# Side-chain swaps in a nanobody against a Pseudomonas DUF3757 domain-containing protein

Target sequence: MQNRLATSLAVLTLALAGQAWAETPVLTATCPRAGDINQHPGSEGYTYDAKGPGGSQWTGENPETGIEYKVAFVSASYKASTQAVICDYEGDGDAGIRLTLKAVQDWKPSQDTDWKDGFCKSGETSRCGFSYSALITTQ

Starting nanobody, numbered sequentially along the chain: DVQLQESGGGLVQAGGSLRLSCAASGSFSDFLGPGWWRQAPGKEREFVARISGAGDTYLADSVKGRFTISIDSAENTLALQMNRLKPEDTAVYYCFARTFRRYWGQGTQVTVSS

This is the structural model for those sequences.
Amino acid sequence: MQNRLATSLAVLTLALAGQAWAETPVLTATCPRAGDINQHPGSEGYTYDAKGPGGSQWTGENPETGIEYKVAFVSASYKASTQAVICDYEGDGDAGIRLTLKAVQDWKPSQDTDWKDGFCKSGETSRCGFSYSALITTQ
Amino acid sequence: DVQLQESGGGLVQAGGSLRLSCAASGSFSDFLGPGWWRQAPGKEREFVARISGAGDTYLADSVKGRFTISIDSAENTLALQMNRLKPEDTAVYYCFARTFRRYWGQGTQVTVSS
């Protein structure tokens, strides 16, 4: 009966402990598509909303009368002074909608977009994507 | 609120040129669809030209090839260059812009004599 002697084998284990990359989460968003904008009658004119990121809302007003706007996306802008993203939509004649998302922290243009100096001029919302860290009113 | 003020209207002979300007209390780069409309006596106000938020220019068919619209960012003015004017171009011309609401200037008279 032969007993096997266990030879010591130096096992080099590279413990790739998942590198906890301590970064602020990067969230992304675009302006709403024109077809996703909801119009509501208000006490003066209309109000507008659309679903925003993380349960937020894009909001806008038109205190003037209008029945139904047939509009298309035309541009986005970021206003650092108010930490707001603005989405603009135009139609025929004087038709137009402006939506705002406020309290956008650490706004940055997404890669491979049409953003230039806080303005994004495109007919496609996907060309005007952005990243942010949070939606927080700092008071 | 936005305040718009037109200038550059007047009397001109057919075939002549005029340049309209519109000054604003806010930046034209912040407006949605800045442009020009006109109203002749007894007619509805009609579209002439606008600059879209995407930067494209749009002109009514009746003025294509004769009128040019532009924004002078340094002066913060919206301009309408009107060439080869016709008597049919006689109207009050209104500057238009939008933010949350529509804003109109008071208008400037353009009269084209035959």

All structures and binding outcomes here are computed predictions, with no affinity measurements behind them.

## Round 1: aspartate 30 to tryptophan, serine 52 to arginine

These swaps, in CDR1 and CDR2, are together predicted to impair binding. Asp30 forms a salt bridge with target Lys79 and a backbone hydrogen bond to target Arg98, while Ser52 only grazes target Glu90. The variant cannot be placed reliably, so lost charge and added bulk both remain suspects.

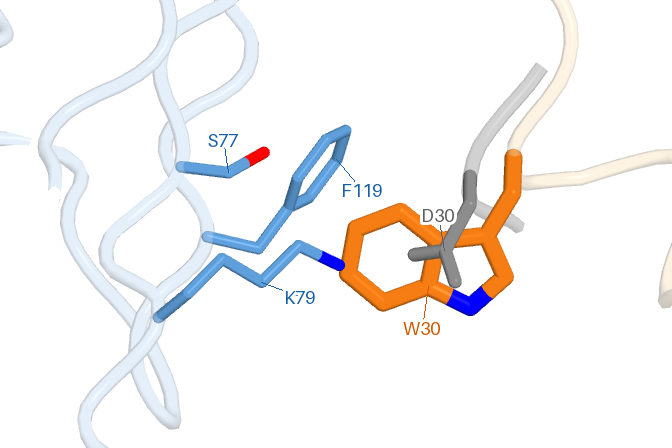
Aspartate 30 to tryptophan near target Ser77, Lys79 and Phe119, with the old side chain gray, the new one orange and target residues blue. Dashes in these pictures mark polar contacts in a single prediction; some don't hold up in repeat predictions, and the text doesn't count them.

## Round 2: arginine 50 to serine, arginine 101 to valine

This variant is expected to be a weaker binder. In the baseline, Arg50 of CDR2 pairs with target Glu90, and Arg101 of CDR3 rests against target Pro63. Serine cannot supply that salt bridge, but with paired swaps and an uncertain binding mode, neither can be singled out.

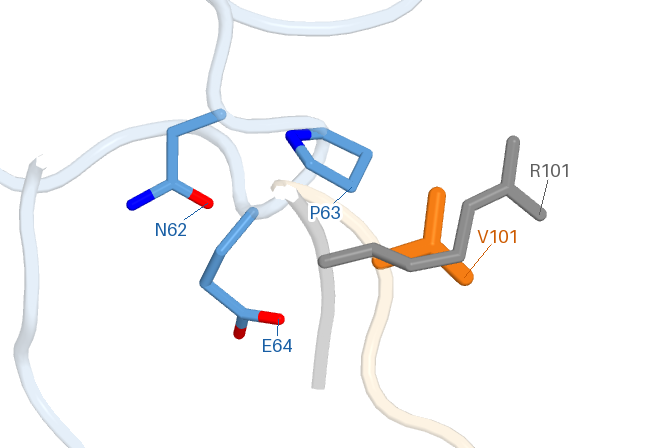
Arginine 101 to valine beside target Asn62, Pro63 and Glu64.

## Round 3: arginine 98 to tyrosine

The swap is computed to be unfavorable. From CDR3, the nanobody's Arg98 hydrogen-bonds to target Tyr69 and the backbone of target Asp94 and Gly96. Tyrosine probably cannot reproduce this network, and no dependable complex emerges.

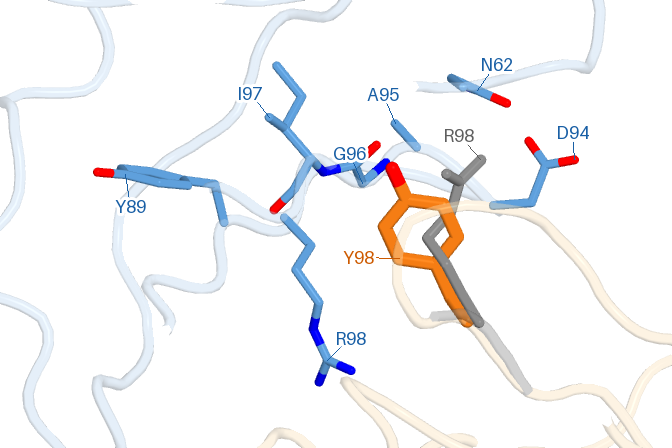
Arginine 98 to tyrosine, laid onto the earlier design's pose, near target Asn62, Asp94 and Gly96.

## Round 4: arginine 101 to histidine

Histidine here is predicted to impair binding. It is shorter than arginine and mostly uncharged, and the variant's placement is uncertain. Arg101's modest contact with target Pro63 does not readily explain the result.

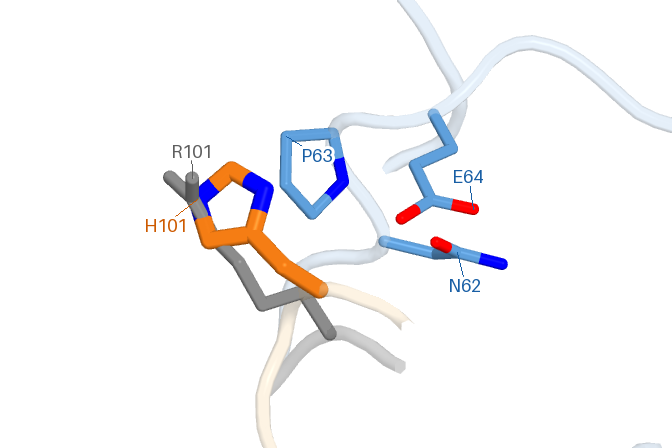
Arginine 101 to histidine beside target Asn62, Pro63 and Glu64.

## Round 5: threonine 99 to aspartate

This CDR3 swap is expected to give a weaker binder. Thr99 only brushes target Arg98. Although aspartate would complement that charge, no trustworthy binding mode results, and the contacts do not say why.

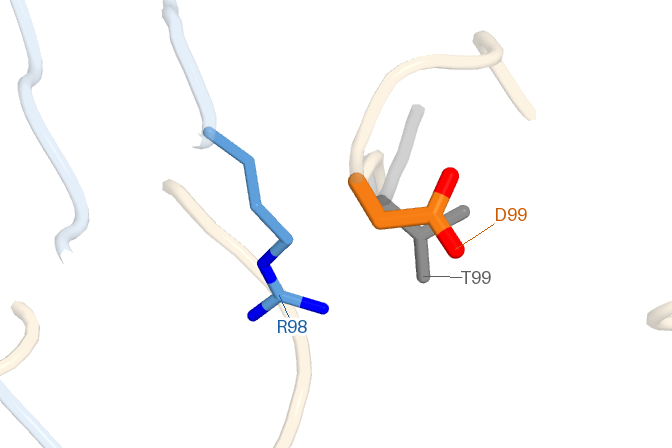
Threonine 99 to aspartate, laid onto the earlier design's pose, near target Arg98.

## Round 6: aspartate 30 to isoleucine, arginine 102 to tyrosine

The pair is computed to be unfavorable. Asp30 pairs with target Lys79, while Arg102 in CDR3 makes salt bridges with target Glu64 and Asp94 and a hydrogen bond to target Tyr69. Removing charges from both loops may explain why the variant has no well-defined position on the target.

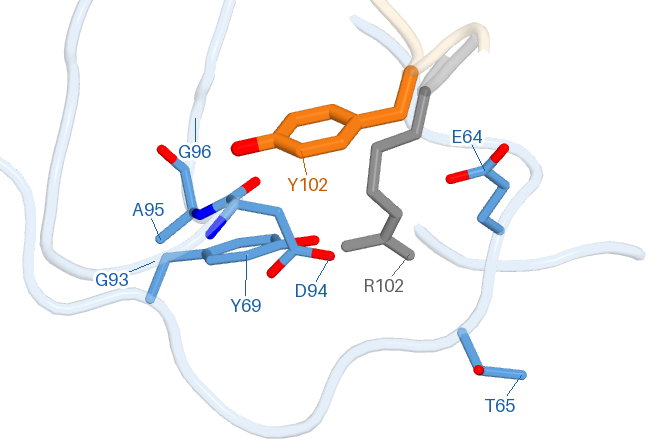
Arginine 102 to tyrosine, laid onto the earlier design's pose, near target Glu64, Tyr69 and Asp94.

## Round 7: glycine 33 to leucine, arginine 98 to tyrosine

Together these swaps are predicted to improve binding, and both enter the baseline. In CDR1, Gly33's backbone hydrogen bond to target Glu90 gives way to leucine lying against target Asp94. Tyr98 trades arginine's network for a hydrogen bond to the backbone of target Glu61 and contact with target Asn62.

Nearby, Leu32 gains contact with target Ile97 and Arg98, and Arg50 bonds to the backbone of target Gly93, although Phe96 and Arg102 lose packing against target Asp94. Since Tyr98 alone was computed to be unfavorable, Leu33 appears to make the difference, either by itself or by helping tyrosine fit.

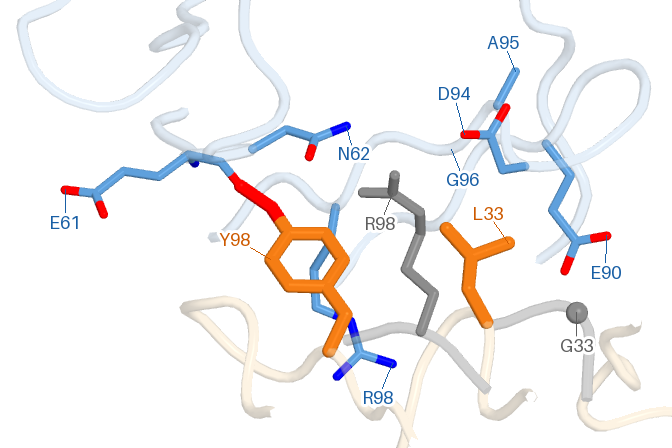
Glycine 33 to leucine and arginine 98 to tyrosine near target Glu61, Asn62, Glu90 and Asp94.

## Round 8: tyrosine 58 to serine

Predicted binding is essentially unchanged, and the baseline keeps tyrosine. Neither side chain at this CDR2 position holds a lasting target contact, so the ring seems dispensable in this setting.

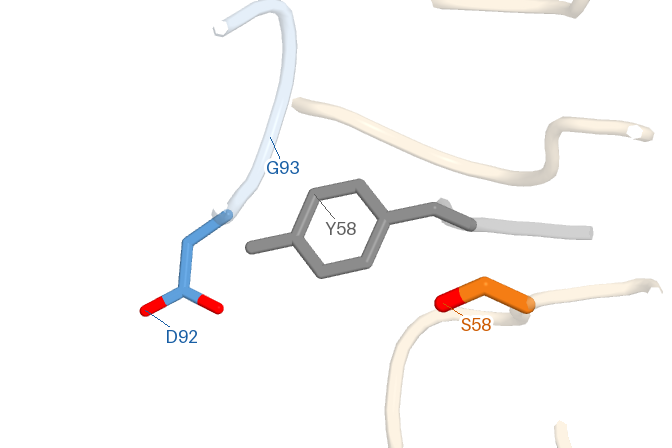
Tyrosine 58 to serine near target Asp92 and Gly93.

## Round 9: leucine 32 to tryptophan

This CDR1 swap is predicted to impair binding. Leu32 nestles among target Asp88, Glu90, Gly96, Ile97 and Arg98. The tryptophan variant cannot be positioned convincingly, suggesting that its large, rigid ring does not match a patch that leucine fits closely.

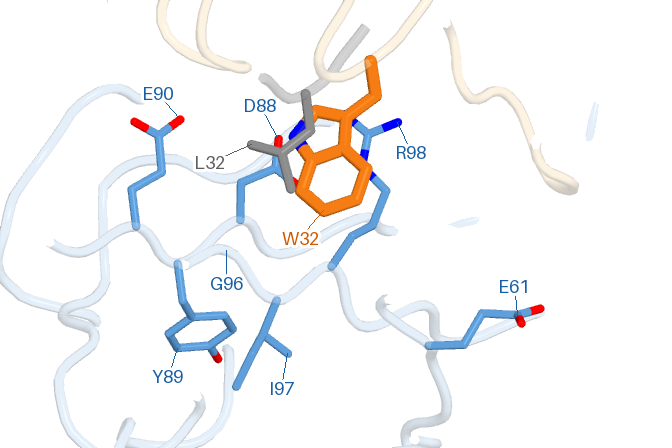
Leucine 32 to tryptophan among target Asp88, Glu90, Gly96, Ile97 and Arg98.

## Round 10: aspartate 56 to asparagine

The variant is expected to be a stronger binder and becomes the baseline. Asp56 in CDR2 has no persistent target contact, and asparagine merely grazes target Glu90. Removing a negative charge near that glutamate plausibly lets the loop settle closer.

Ser52 now hydrogen-bonds to target Glu90, the Ala54 backbone bonds to target Lys121, and Phe100 meets target Ile86. Arg102 gives up hydrogen bonds to target Asn62 and Tyr69.

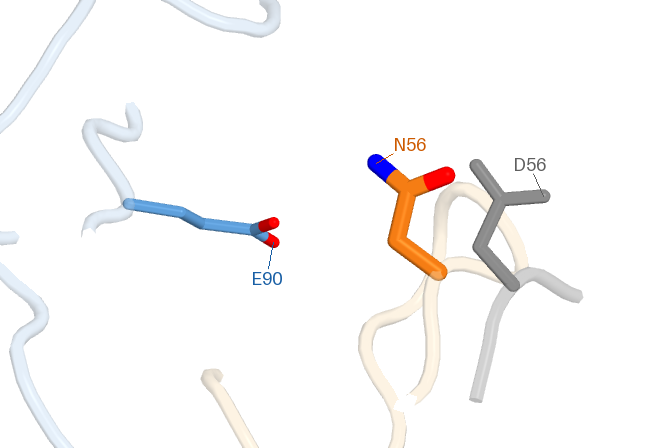
Aspartate 56 to asparagine beside target Glu90.

## Round 11: arginine 50 to glutamine

This swap is computed to be strongly unfavorable. Arg50 hydrogen-bonds to the backbone of target Gly91 and Gly93, within an acidic stretch. Glutamine, like serine earlier, is shorter and neutral, and again the binding mode becomes uncertain. Arginine's reach and charge probably both matter.

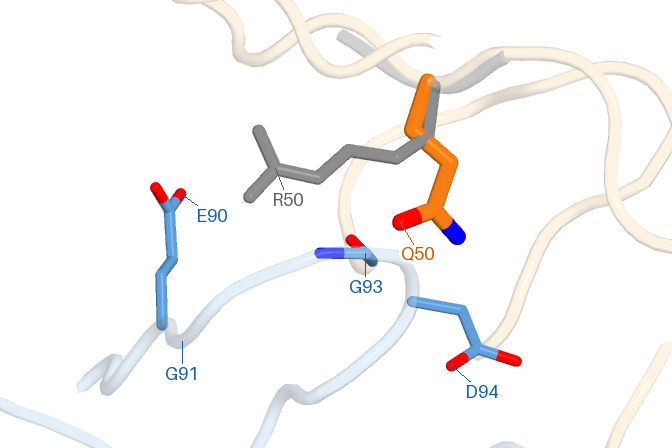
Arginine 50 to glutamine, laid onto the earlier design's pose, near target Glu90, Gly91 and Gly93.

## Round 12: phenylalanine 28 to isoleucine

The swap is computed to be neutral and is not kept. Neither hydrophobic side chain at this CDR1 position engages the target consistently.

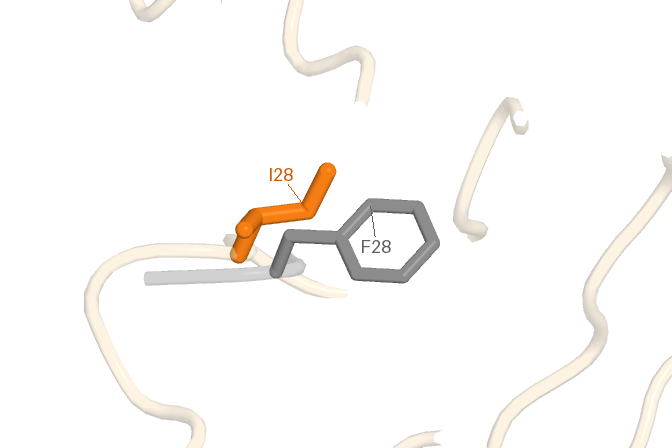
Phenylalanine 28 to isoleucine, with no target residue close enough to draw.

## Round 13: arginine 101 to threonine

Little change in binding is predicted, so arginine stays. Arg101 no longer has a stable target contact in this baseline. Threonine reaches target Pro63 while Arg102 loses its contact there, which looks like an even exchange.

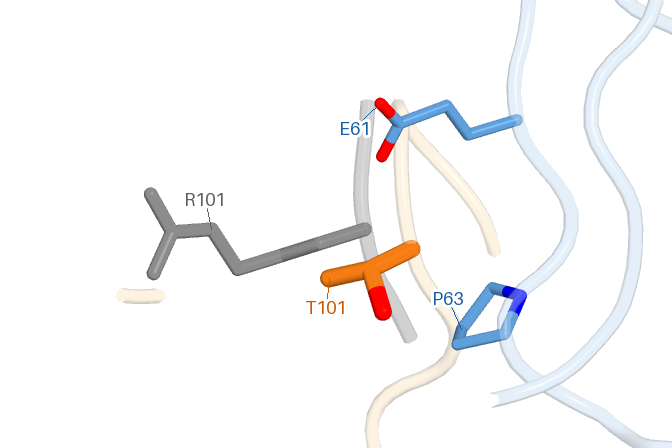
Arginine 101 to threonine near target Glu61 and Pro63.

## Round 14: proline 34 to isoleucine

This swap is predicted to improve binding greatly and joins the baseline. Neither residue at this CDR1 position keeps contact with the target, so the effect appears indirect. Leu33 settles against target Asp94, framework Trp37 gains a hydrogen bond to that aspartate, and Asn56 gains one to target Glu90.

Proline restricts the backbone and lacks an amide hydrogen. Isoleucine, which suits extended structure, may let this segment present its neighbors better.

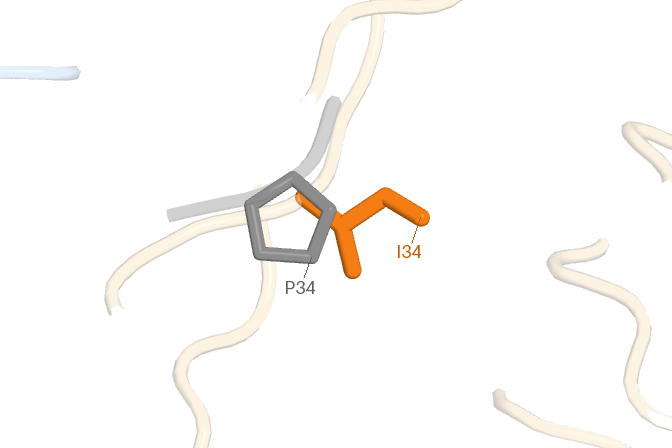
Proline 34 to isoleucine, with no target residue close enough to draw.

## Round 15: leucine 32 to isoleucine, serine 52 to histidine

The combination is expected to be a weaker binder and is set aside. Ile32 retains contact with target Arg98 but loses leucine's contacts with target Asp88, Gly96 and Ile97. His52 replaces serine's hydrogen bond to target Glu90 with one to the backbone of target Tyr89, and leans on target Asp88 and Glu90.

CDR2 gains contacts with target Val74 and Lys121, but Tyr98 loses its bond to target Glu61, and Phe100 leaves target Ile86 and Arg98. The CDR2 gains seem not to repay the losses elsewhere, though neither swap is isolated.

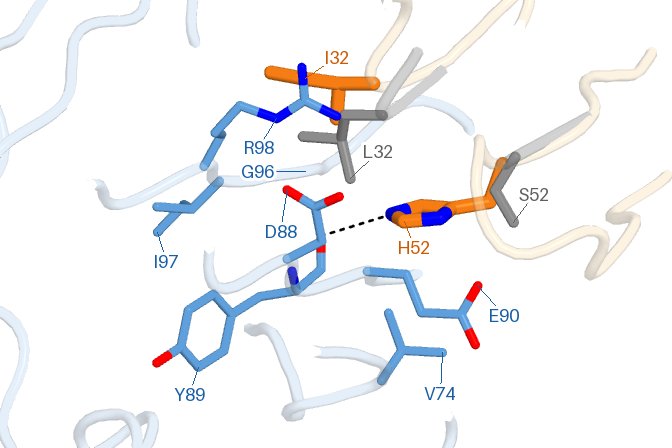
Leucine 32 to isoleucine and serine 52 to histidine near target Asp88, Tyr89, Glu90 and Arg98.

## Round 16: tyrosine 98 to glutamine, threonine 99 to aspartate

The pair is predicted to leave binding about the same and is not adopted. Gln98 lacks tyrosine's bond to the target Glu61 backbone and only skims target Asn62 and Gly96. Asp99 loses threonine's backbone hydrogen bond to target Arg98, and Phe100 leaves target Ile86. Arg102 gains packing against target Asp94 but drops its bond to target Asn62. The contacts do not explain why these losses are tolerated.

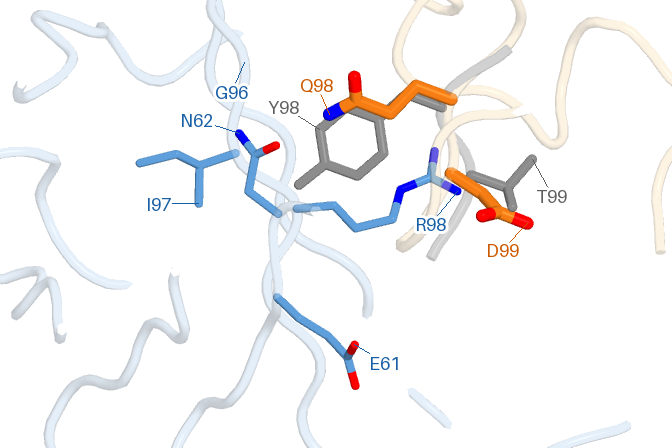
Tyrosine 98 to glutamine and threonine 99 to aspartate near target Glu61, Asn62, Gly96 and Arg98.

## Round 17: aspartate 30 to asparagine

The computed effect on binding is negligible, and the baseline retains aspartate. The salt bridge to target Lys79 becomes a hydrogen bond, while the backbone bond to target Arg98 persists. A small polar partner for the lysine appears sufficient, even without charge.

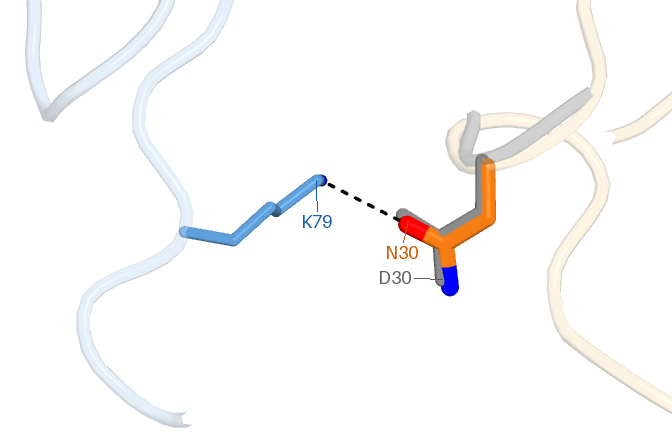
Aspartate 30 to asparagine beside target Lys79.

## Round 18: leucine 33 to tryptophan, phenylalanine 100 to alanine

These swaps are predicted to impair binding severely and are discarded. Trp33 extends leucine's contact with target Asp94 to target Glu90, Ala95 and Gly96. However, Trp37 and Phe96 lose interactions with target Asp94, and Tyr98 leaves target Gly96. In CDR3, alanine gives up Phe100's contacts with target Ile86 and Arg98, only brushing target Glu61. Crowding by tryptophan, loss of the phenyl ring, or both could be responsible.

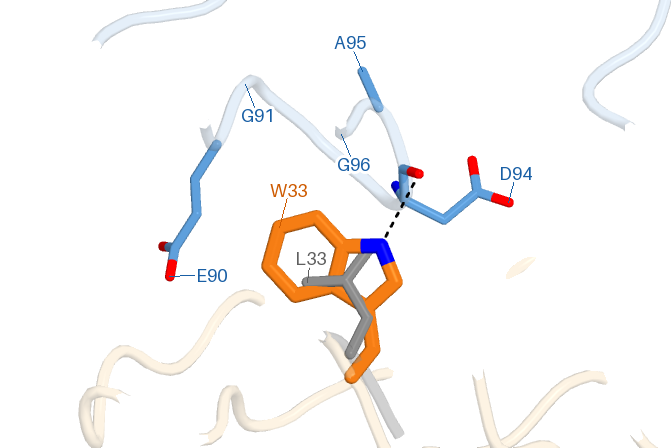
Leucine 33 to tryptophan near target Glu90, Asp94, Ala95 and Gly96.

## The final design

The best design is the round 14 baseline, carrying Leu33, Ile34, Asn56 and Tyr98. It has a confidently modelled interface and is expected to be a far stronger binder than the starting nanobody.

Final sequence: DVQLQESGGGLVQAGGSLRLSCAASGSFSDFLLIGWWRQAPGKEREFVARISGAGNTYLADSVKGRFTISIDSAENTLALQMNRLKPEDTAVYYCFAYTFRRYWGQGTQVTVSS

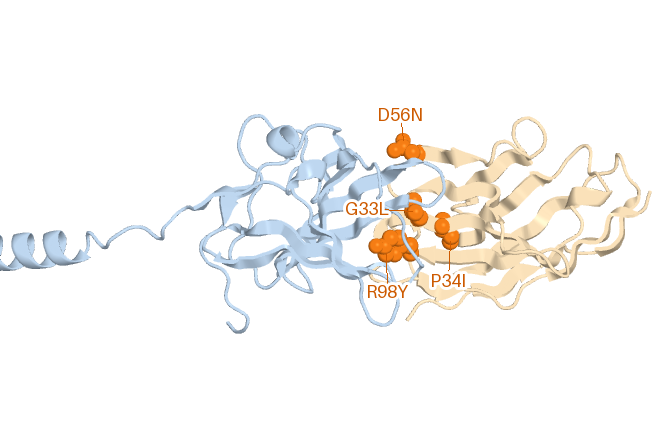
The final complex, with the target pale blue, the nanobody pale orange and side chains that differ from the start as orange spheres.

## What this target wants from a binder

The predictions favor a binder built around the target's acidic stretch from Asp88 to Asp94. Target Glu90 takes a salt bridge from the nanobody's Arg50 and hydrogen bonds from the small, neutral Ser52 and Asn56. Target Asp94 is surrounded by nanobody Leu33, Trp37, Phe47 and Phe96 and pairs with Arg102, while Tyr58 now lies against target Asp92 and Gly93.

Beside this stretch, the predictions favor leucine at nanobody position 32, against target Gly96 to Arg98, and aspartate or asparagine at 30, facing target Lys79. Phe100 covers target Ile86 and Arg98, though its contribution is not isolated. Isoleucine is much preferred to proline at 34, apparently for shaping the binder itself. Positions 28, 58, 98, 99 and 101 tolerate some swaps, but 98, 99 and 101 show that a result can depend on the residue chosen or the surrounding design.

The predictions argue against a shorter, neutral residue at nanobody position 50, a negative charge at 56 and tryptophan at 32. Paired swaps also counsel caution over bulky residues at 30, 33 and 52 and over removing Phe100 or Arg102.